The starting design is an 86-residue helical minibinder that lies against the strands and loops of UDP-3-O-[3-hydroxymyristoyl] glucosamine N-acyltransferase from Microbacteriaceae.

Target: MQKVYEDVESDAGEVTRYRKHGNGKGYVALKATAHATSEIVETAYVEPGAEIAAGVYIGAGSWIDRDAFVAAGAFIGSNVHIGRSASVGRSARIGSGSRIGDGVRVADGVRIPRDSVVQDDVLGEVARAA

Starting design: QEEEEEEDDARILRLIRQIHRRLAEIQEFAARPPDAAAEREEQPNAVEQLELAIRLYQASNSPQDKEQAEDLLEELLRFLERLRRR

Binder helix 1 supplies most of the interface, running across target V8, Y27, Y45 and W63, while helix 2 rests on target loop residues T43 and A60. All structures and effects on binding here are a model's plausible guesses, not measurements.

## Variant 1

Q: Binder E6 sits near the like-charged target E6. Binder H20 lies against target Y45 and W63 and hydrogen-bonds to R99 and the G61 backbone. What does E6→H/H20→F do?

A: Predicted affinity falls, and the model cannot place the binder reliably. Phenylalanine's inability to make histidine's hydrogen bonds may matter, though either swap could be responsible.

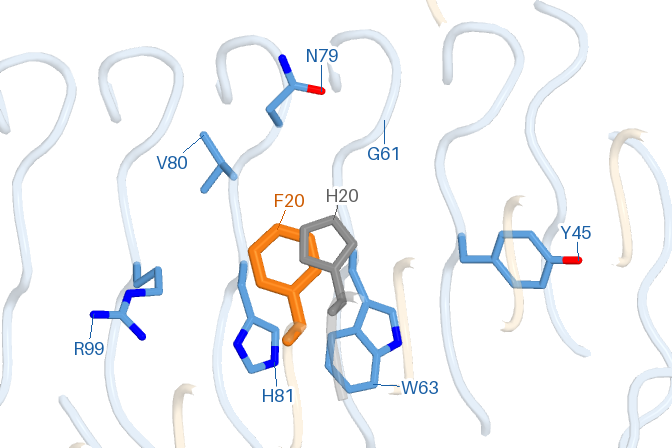
H20→F near target Y45, W63 and R99, with the old side chain gray, the new one orange and target residues blue. Throughout, dashed lines are the polar contacts of just the one model drawn; the description keeps to bonds found in a majority of the models.

## Variant 2

Q: In helix 1, A10 touches target E6, and L13 touches target V8, Y27 and Y45. How does A10→G/L13→F fare?

A: Predicted affinity rises sharply, making this the running best. The binder shifts: F13 keeps leucine's partners and adds target E6 and Y18, while G10 makes little contact. Binder R14 gains a salt bridge to target E6, and binder Y57 a hydrogen bond to target E42. The ring probably suits this tyrosine-rich patch, though the swaps are not tested separately.

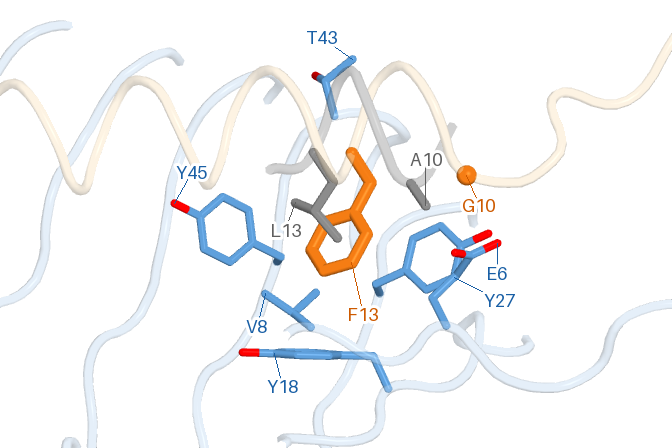
L13→F/A10→G near target E6, V8, Y18, Y27 and Y45.

## Variant 3

Q: Binder R14 pairs with target E6, binder E25 lies near target D11, and binder Y57 contacts target E42 and T43. What follows from R14→H/E25→H/Y57→P?

A: The variant comes out far behind in the prediction. In a shifted pose, H14 hydrogen-bonds to target E6, H25 has no steady partner, and P57 only grazes target E42. Proline may distort helix 2, compounding the lost salt bridge.

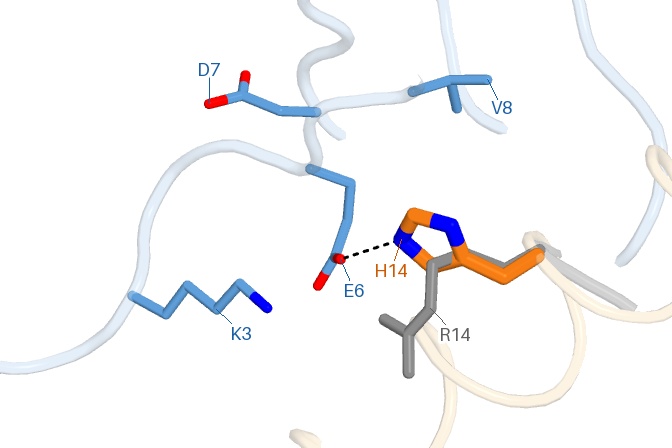
R14→H beside target E6 and V8.

## Variant 4

Q: In helix 1, L15 has no stable target contact, while R21 touches target S10 and forms a salt bridge with D11. What about L15→A/R21→K?

A: Predicted affinity falls steeply, with no dependable pose. L15 may support the binder's own fold, or lysine may reach target D11 less well in this arrangement.

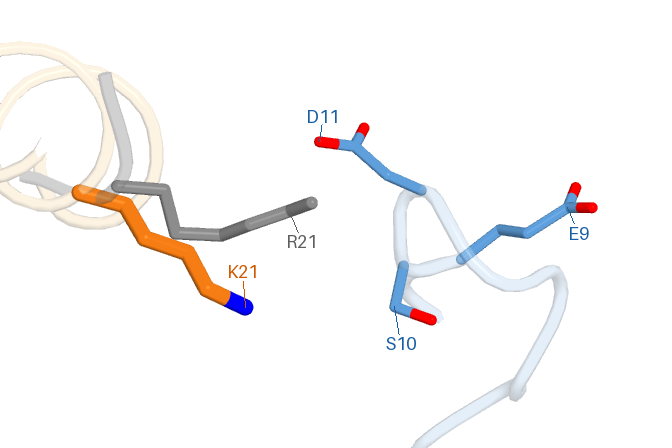
R21→K, overlaid on the earlier pose, near target S10 and D11.

## Variant 5

Q: Along helix 1, D9 grazes target Y27, R14 pairs with target E6, and A24 lacks a steady partner. Where does D9→A/R14→K/A24→L land?

A: It comes out ahead in the prediction and becomes the running best. A9 stays peripheral, K14 keeps the salt bridge and touches target V8 despite nearby K3, and L24 reaches target H81. Added packing may help, as may shedding a negative charge near target E42.

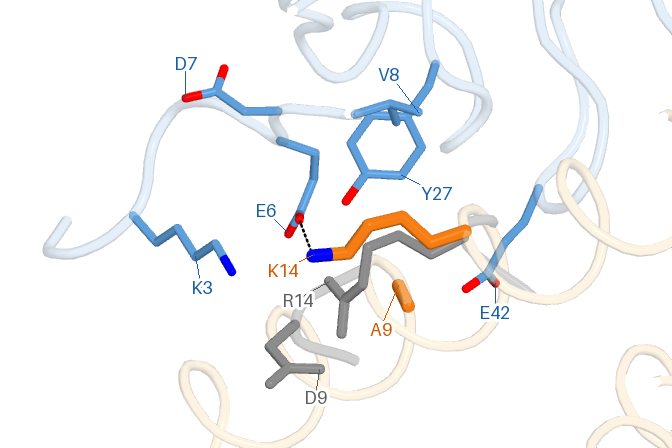
R14→K/D9→A near target K3, E6, V8, Y27 and E42.

## Variant 6

Q: Binder I16 rests on target T43. Binder R17 lies across target V8 and Y45, hydrogen-bonds to Y18 and pairs with E47. What happens with I16→V/R17→E?

A: Predicted affinity falls a long way, and no convincing pose emerges. Glutamate probably repels target E47, while the shorter valine may lose packing.

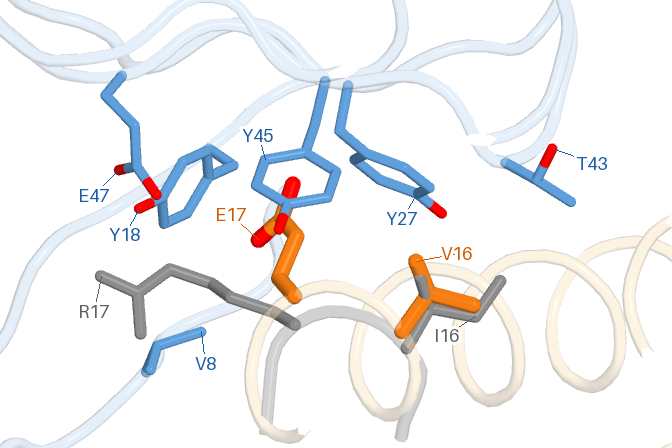
R17→E/I16→V, overlaid on the earlier pose, near target Y18, T43, Y45 and E47.

## Variant 7

Q: Binder A9 skims target Y27 and E42, and binder G10 skims target E6 and Y27. What does A9→T/G10→A bring?

A: The prediction is about level, so neither swap is kept. T9 hydrogen-bonds to target E42 and A10 meets target E6, but binder F13 loses target E6 and binder I54 loses target T43. Gains and losses may cancel.

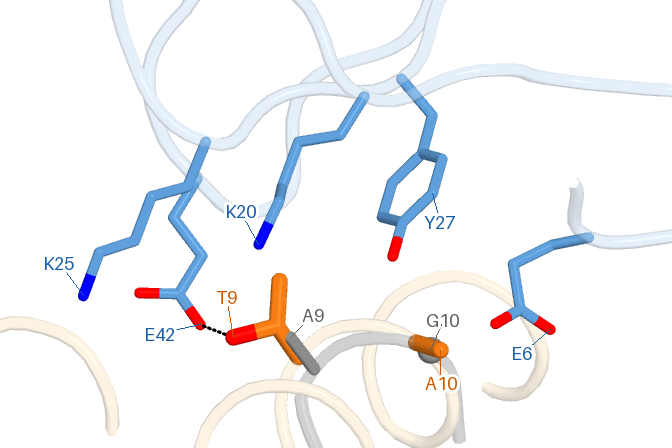
A9→T/G10→A beside target E6, Y27 and E42.

## Variant 8

Q: Binder loop residues Q1 and A38 have no lasting target contact, and E3 in helix 1 brushes target M1 and Q2. How does Q1→S/E3→D/A38→G compare?

A: Predicted affinity rises, and all three swaps join the running best. None of the new residues holds onto the target. Binder F29 now touches target R99, but the contacts do not clearly explain the gain.

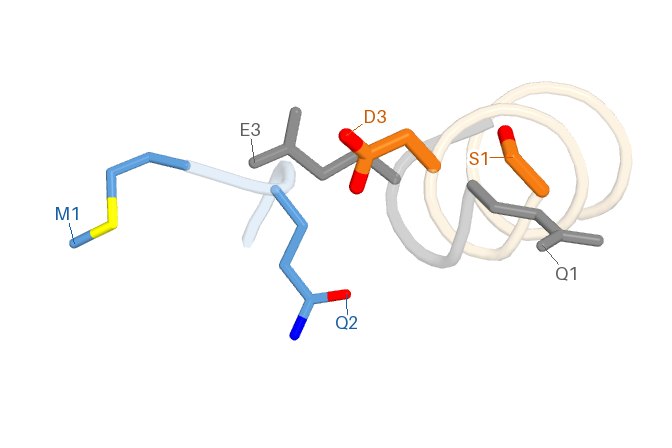
E3→D/Q1→S near target M1 and Q2.

## Variant 9

Q: Binder F13 and R17 cover the target's tyrosine patch, and I54 in helix 2 sits against target T43, A60 and G61. What comes of F13→Y/R17→M/I54→T?

A: It finishes far behind in the prediction. The binder moves, and Y13 hydrogen-bonds to the target backbone at K25 and T43, leaving V8 and Y18. M17 cannot pair with target E47, and T54 hydrogen-bonds to target N79. The new bonds apparently fail to replace the lost packing and charge pairing.

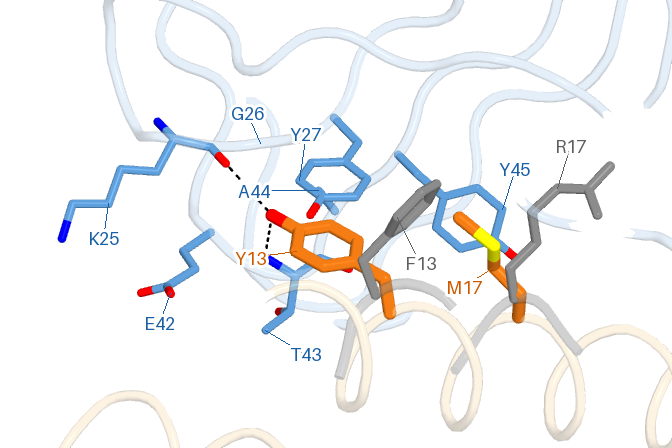
F13→Y/R17→M near target K25, Y27, T43 and Y45.

## Variant 10

Q: Binder E6 brushes target K20 and Y27, and binder R21 now lacks a steady partner. In helix 2, Q58 hydrogen-bonds to target T43 and the E42 backbone. What does E6→D/R21→K/Q58→L do?

A: Predicted affinity holds roughly steady, and the running best stands. D6 forms a salt bridge with target K20, K21 stays free, and L58 lies against target E42 and T43. The extra bridge brings no evident net benefit.

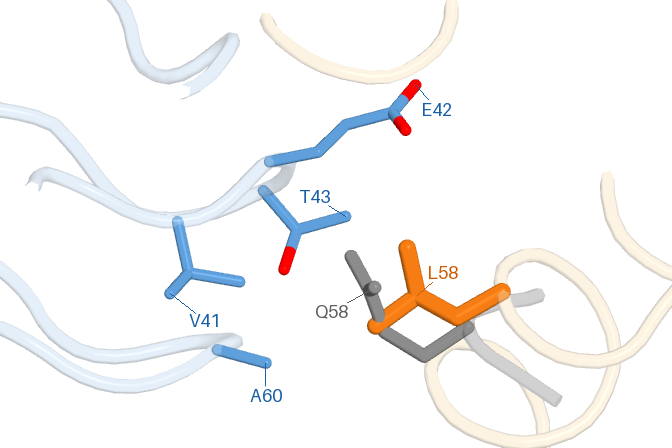
Q58→L beside target E42, T43 and A60.

## Variant 11

Q: In helix 2, E51 touches target N79, and Q58 bonds to target E42 and T43. How about E51→Q/Q58→L?

A: The prediction hardly moves, and neither swap is carried forward. Q51 still touches target N79, suggesting that contact needs no charge. L58 again trades hydrogen bonds for packing.

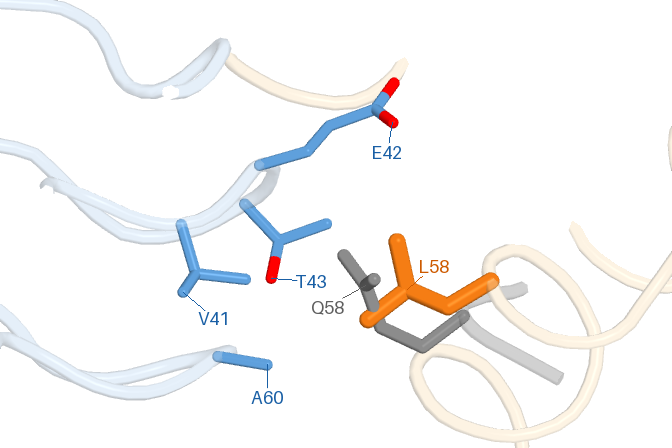
Q58→L near target V41, E42, T43 and A60.

## Variant 12

Q: Binder R17 pairs with target E47, binder R21 is free, and R84 in helix 3 pairs with target D11. Where does R17→K/R21→P/R84→K end up?

A: Far behind in the prediction. Both lysines preserve the salt bridges, and P21 just brushes target W63. Proline disrupting helix 1 is the likeliest cause, although the lysines cannot be cleared.

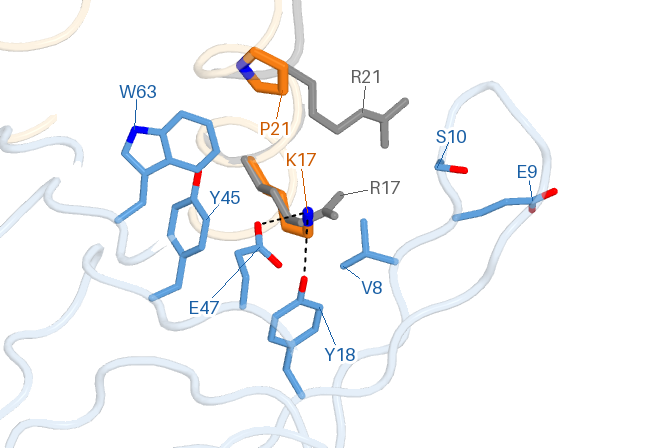
R17→K/R21→P near target Y18, Y45, E47 and W63.

## Variant 13

Q: With binder R21 unengaged and binder Q58 bonded to target E42 and T43, what does R21→K/Q58→L do alone?

A: Predicted affinity is essentially unchanged, and the running best stays. K21 finds no partner. L58 rests on target E42 and T43, while binder I54 loses target A60 and G61, as in both earlier L58 variants. Leucine's packing seems an even trade.

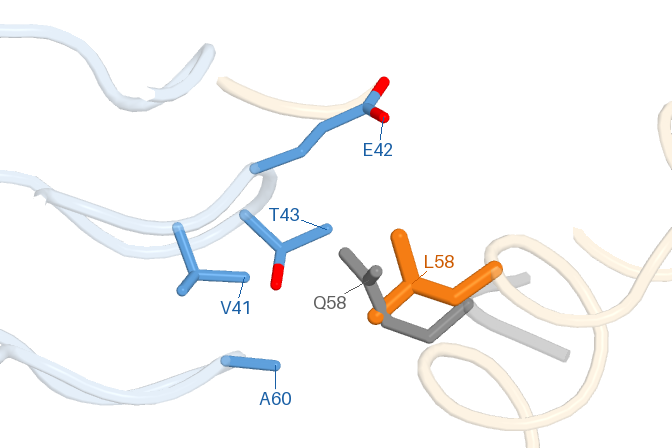
Q58→L alongside target E42, T43 and A60.

## Variant 14

Q: Binder E6 skims target K20 and Y27, while binder Y57 lies on target E42 and T43, hydrogen-bonding to E42. What follows from E6→F/Y57→F?

A: Predicted affinity falls. F6 makes no lasting contact, and F57 keeps the packing without the hydrogen bond. The missing hydroxyl may matter, as may an exposed hydrophobic ring at position 6.

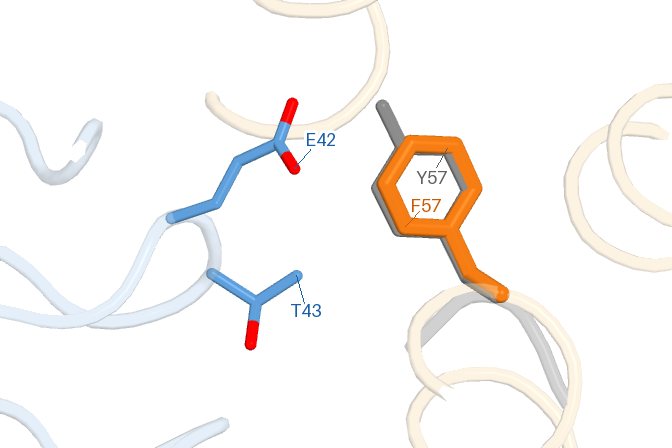
Y57→F beside target E42 and T43.

## Variant 15

Q: On the binder, L24 touches target W63 and H81, E51 touches target N79, and Y57 bonds to target E42. How does L24→Y/E51→L/Y57→E fare?

A: It comes out behind in the prediction by a wide margin. Y24 adds a hydrogen bond to target D102 and L51 retains its contact, but E57 faces the like-charged target E42. That repulsion is a plausible cause, and binder F13 also loses target V8.

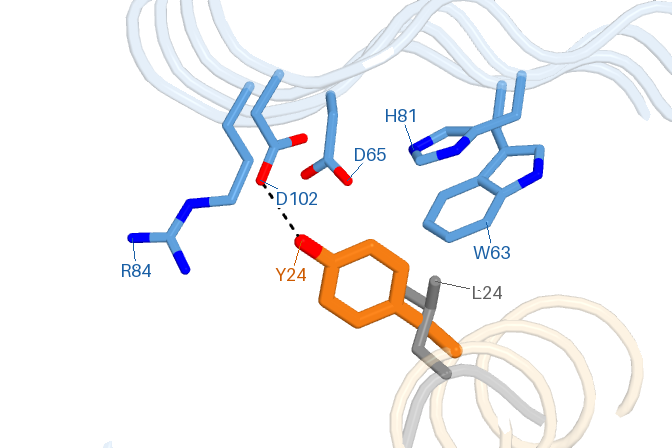
L24→Y near target W63, H81 and D102.

## Variant 16

Q: Binder E6 lightly touches target K20 and Y27, and binder I54 nestles against target T43, A60 and G61. What happens with E6→K/I54→H?

A: Predicted affinity falls heavily. K6 only grazes target Q2, while H54 hydrogen-bonds to target T43 and N79 but loses G61. This spot may prefer a nonpolar side chain, consistent with variant 9, though neither variant isolates position 54.

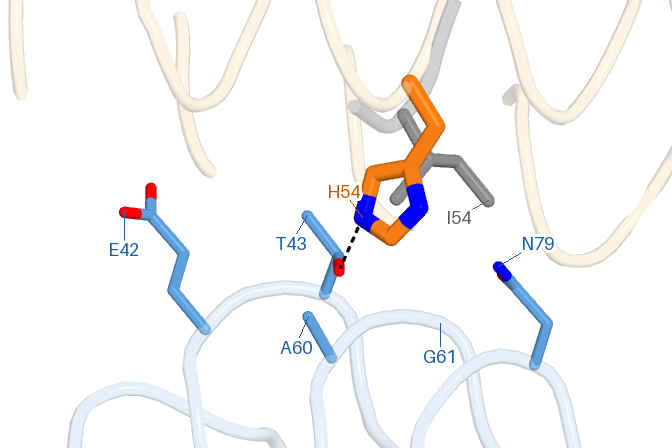
I54→H near target T43, A60, G61 and N79.

## What the target wants

Variant 8 is the best overall, far ahead of the start in the prediction and with a confidently modelled interface. It carries Q1→S/E3→D/D9→A/A10→G/L13→F/R14→K/A24→L/A38→G.

Final design: SEDEEEEDAGRIFKLIRQIHRRLLEIQEFAARPPDAAGEREEQPNAVEQLELAIRLYQASNSPQDKEQAEDLLEELLRFLERLRRR

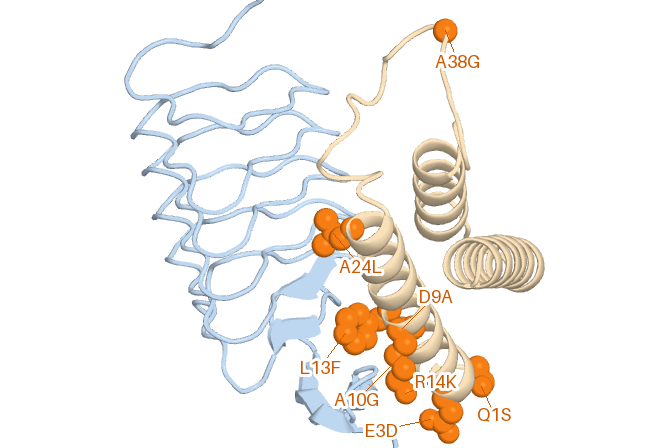
The final complex, with the target pale blue, the binder pale orange and side chains that differ from the start as orange spheres.

Because the swaps come in groups, preferences at single positions remain inferences. On binder helix 1, the predictions favor phenylalanine at 13 against target Y18, Y27 and Y45, with positive charges at 14 and 17 facing target E6 and E47. They also favor histidine at 20 beside target Y45 and W63, and leucine at 24 against target W63 and H81.

On helix 2, they favor nonpolar isoleucine at 54 and a tyrosine at 57 that hydrogen-bonds to target E42, while position 58 accepts glutamine or leucine. They disfavor prolines within these helices, acidic residues at binder positions 17 and 57, and hydrogen bonds gained at the expense of packing at 13 and 54.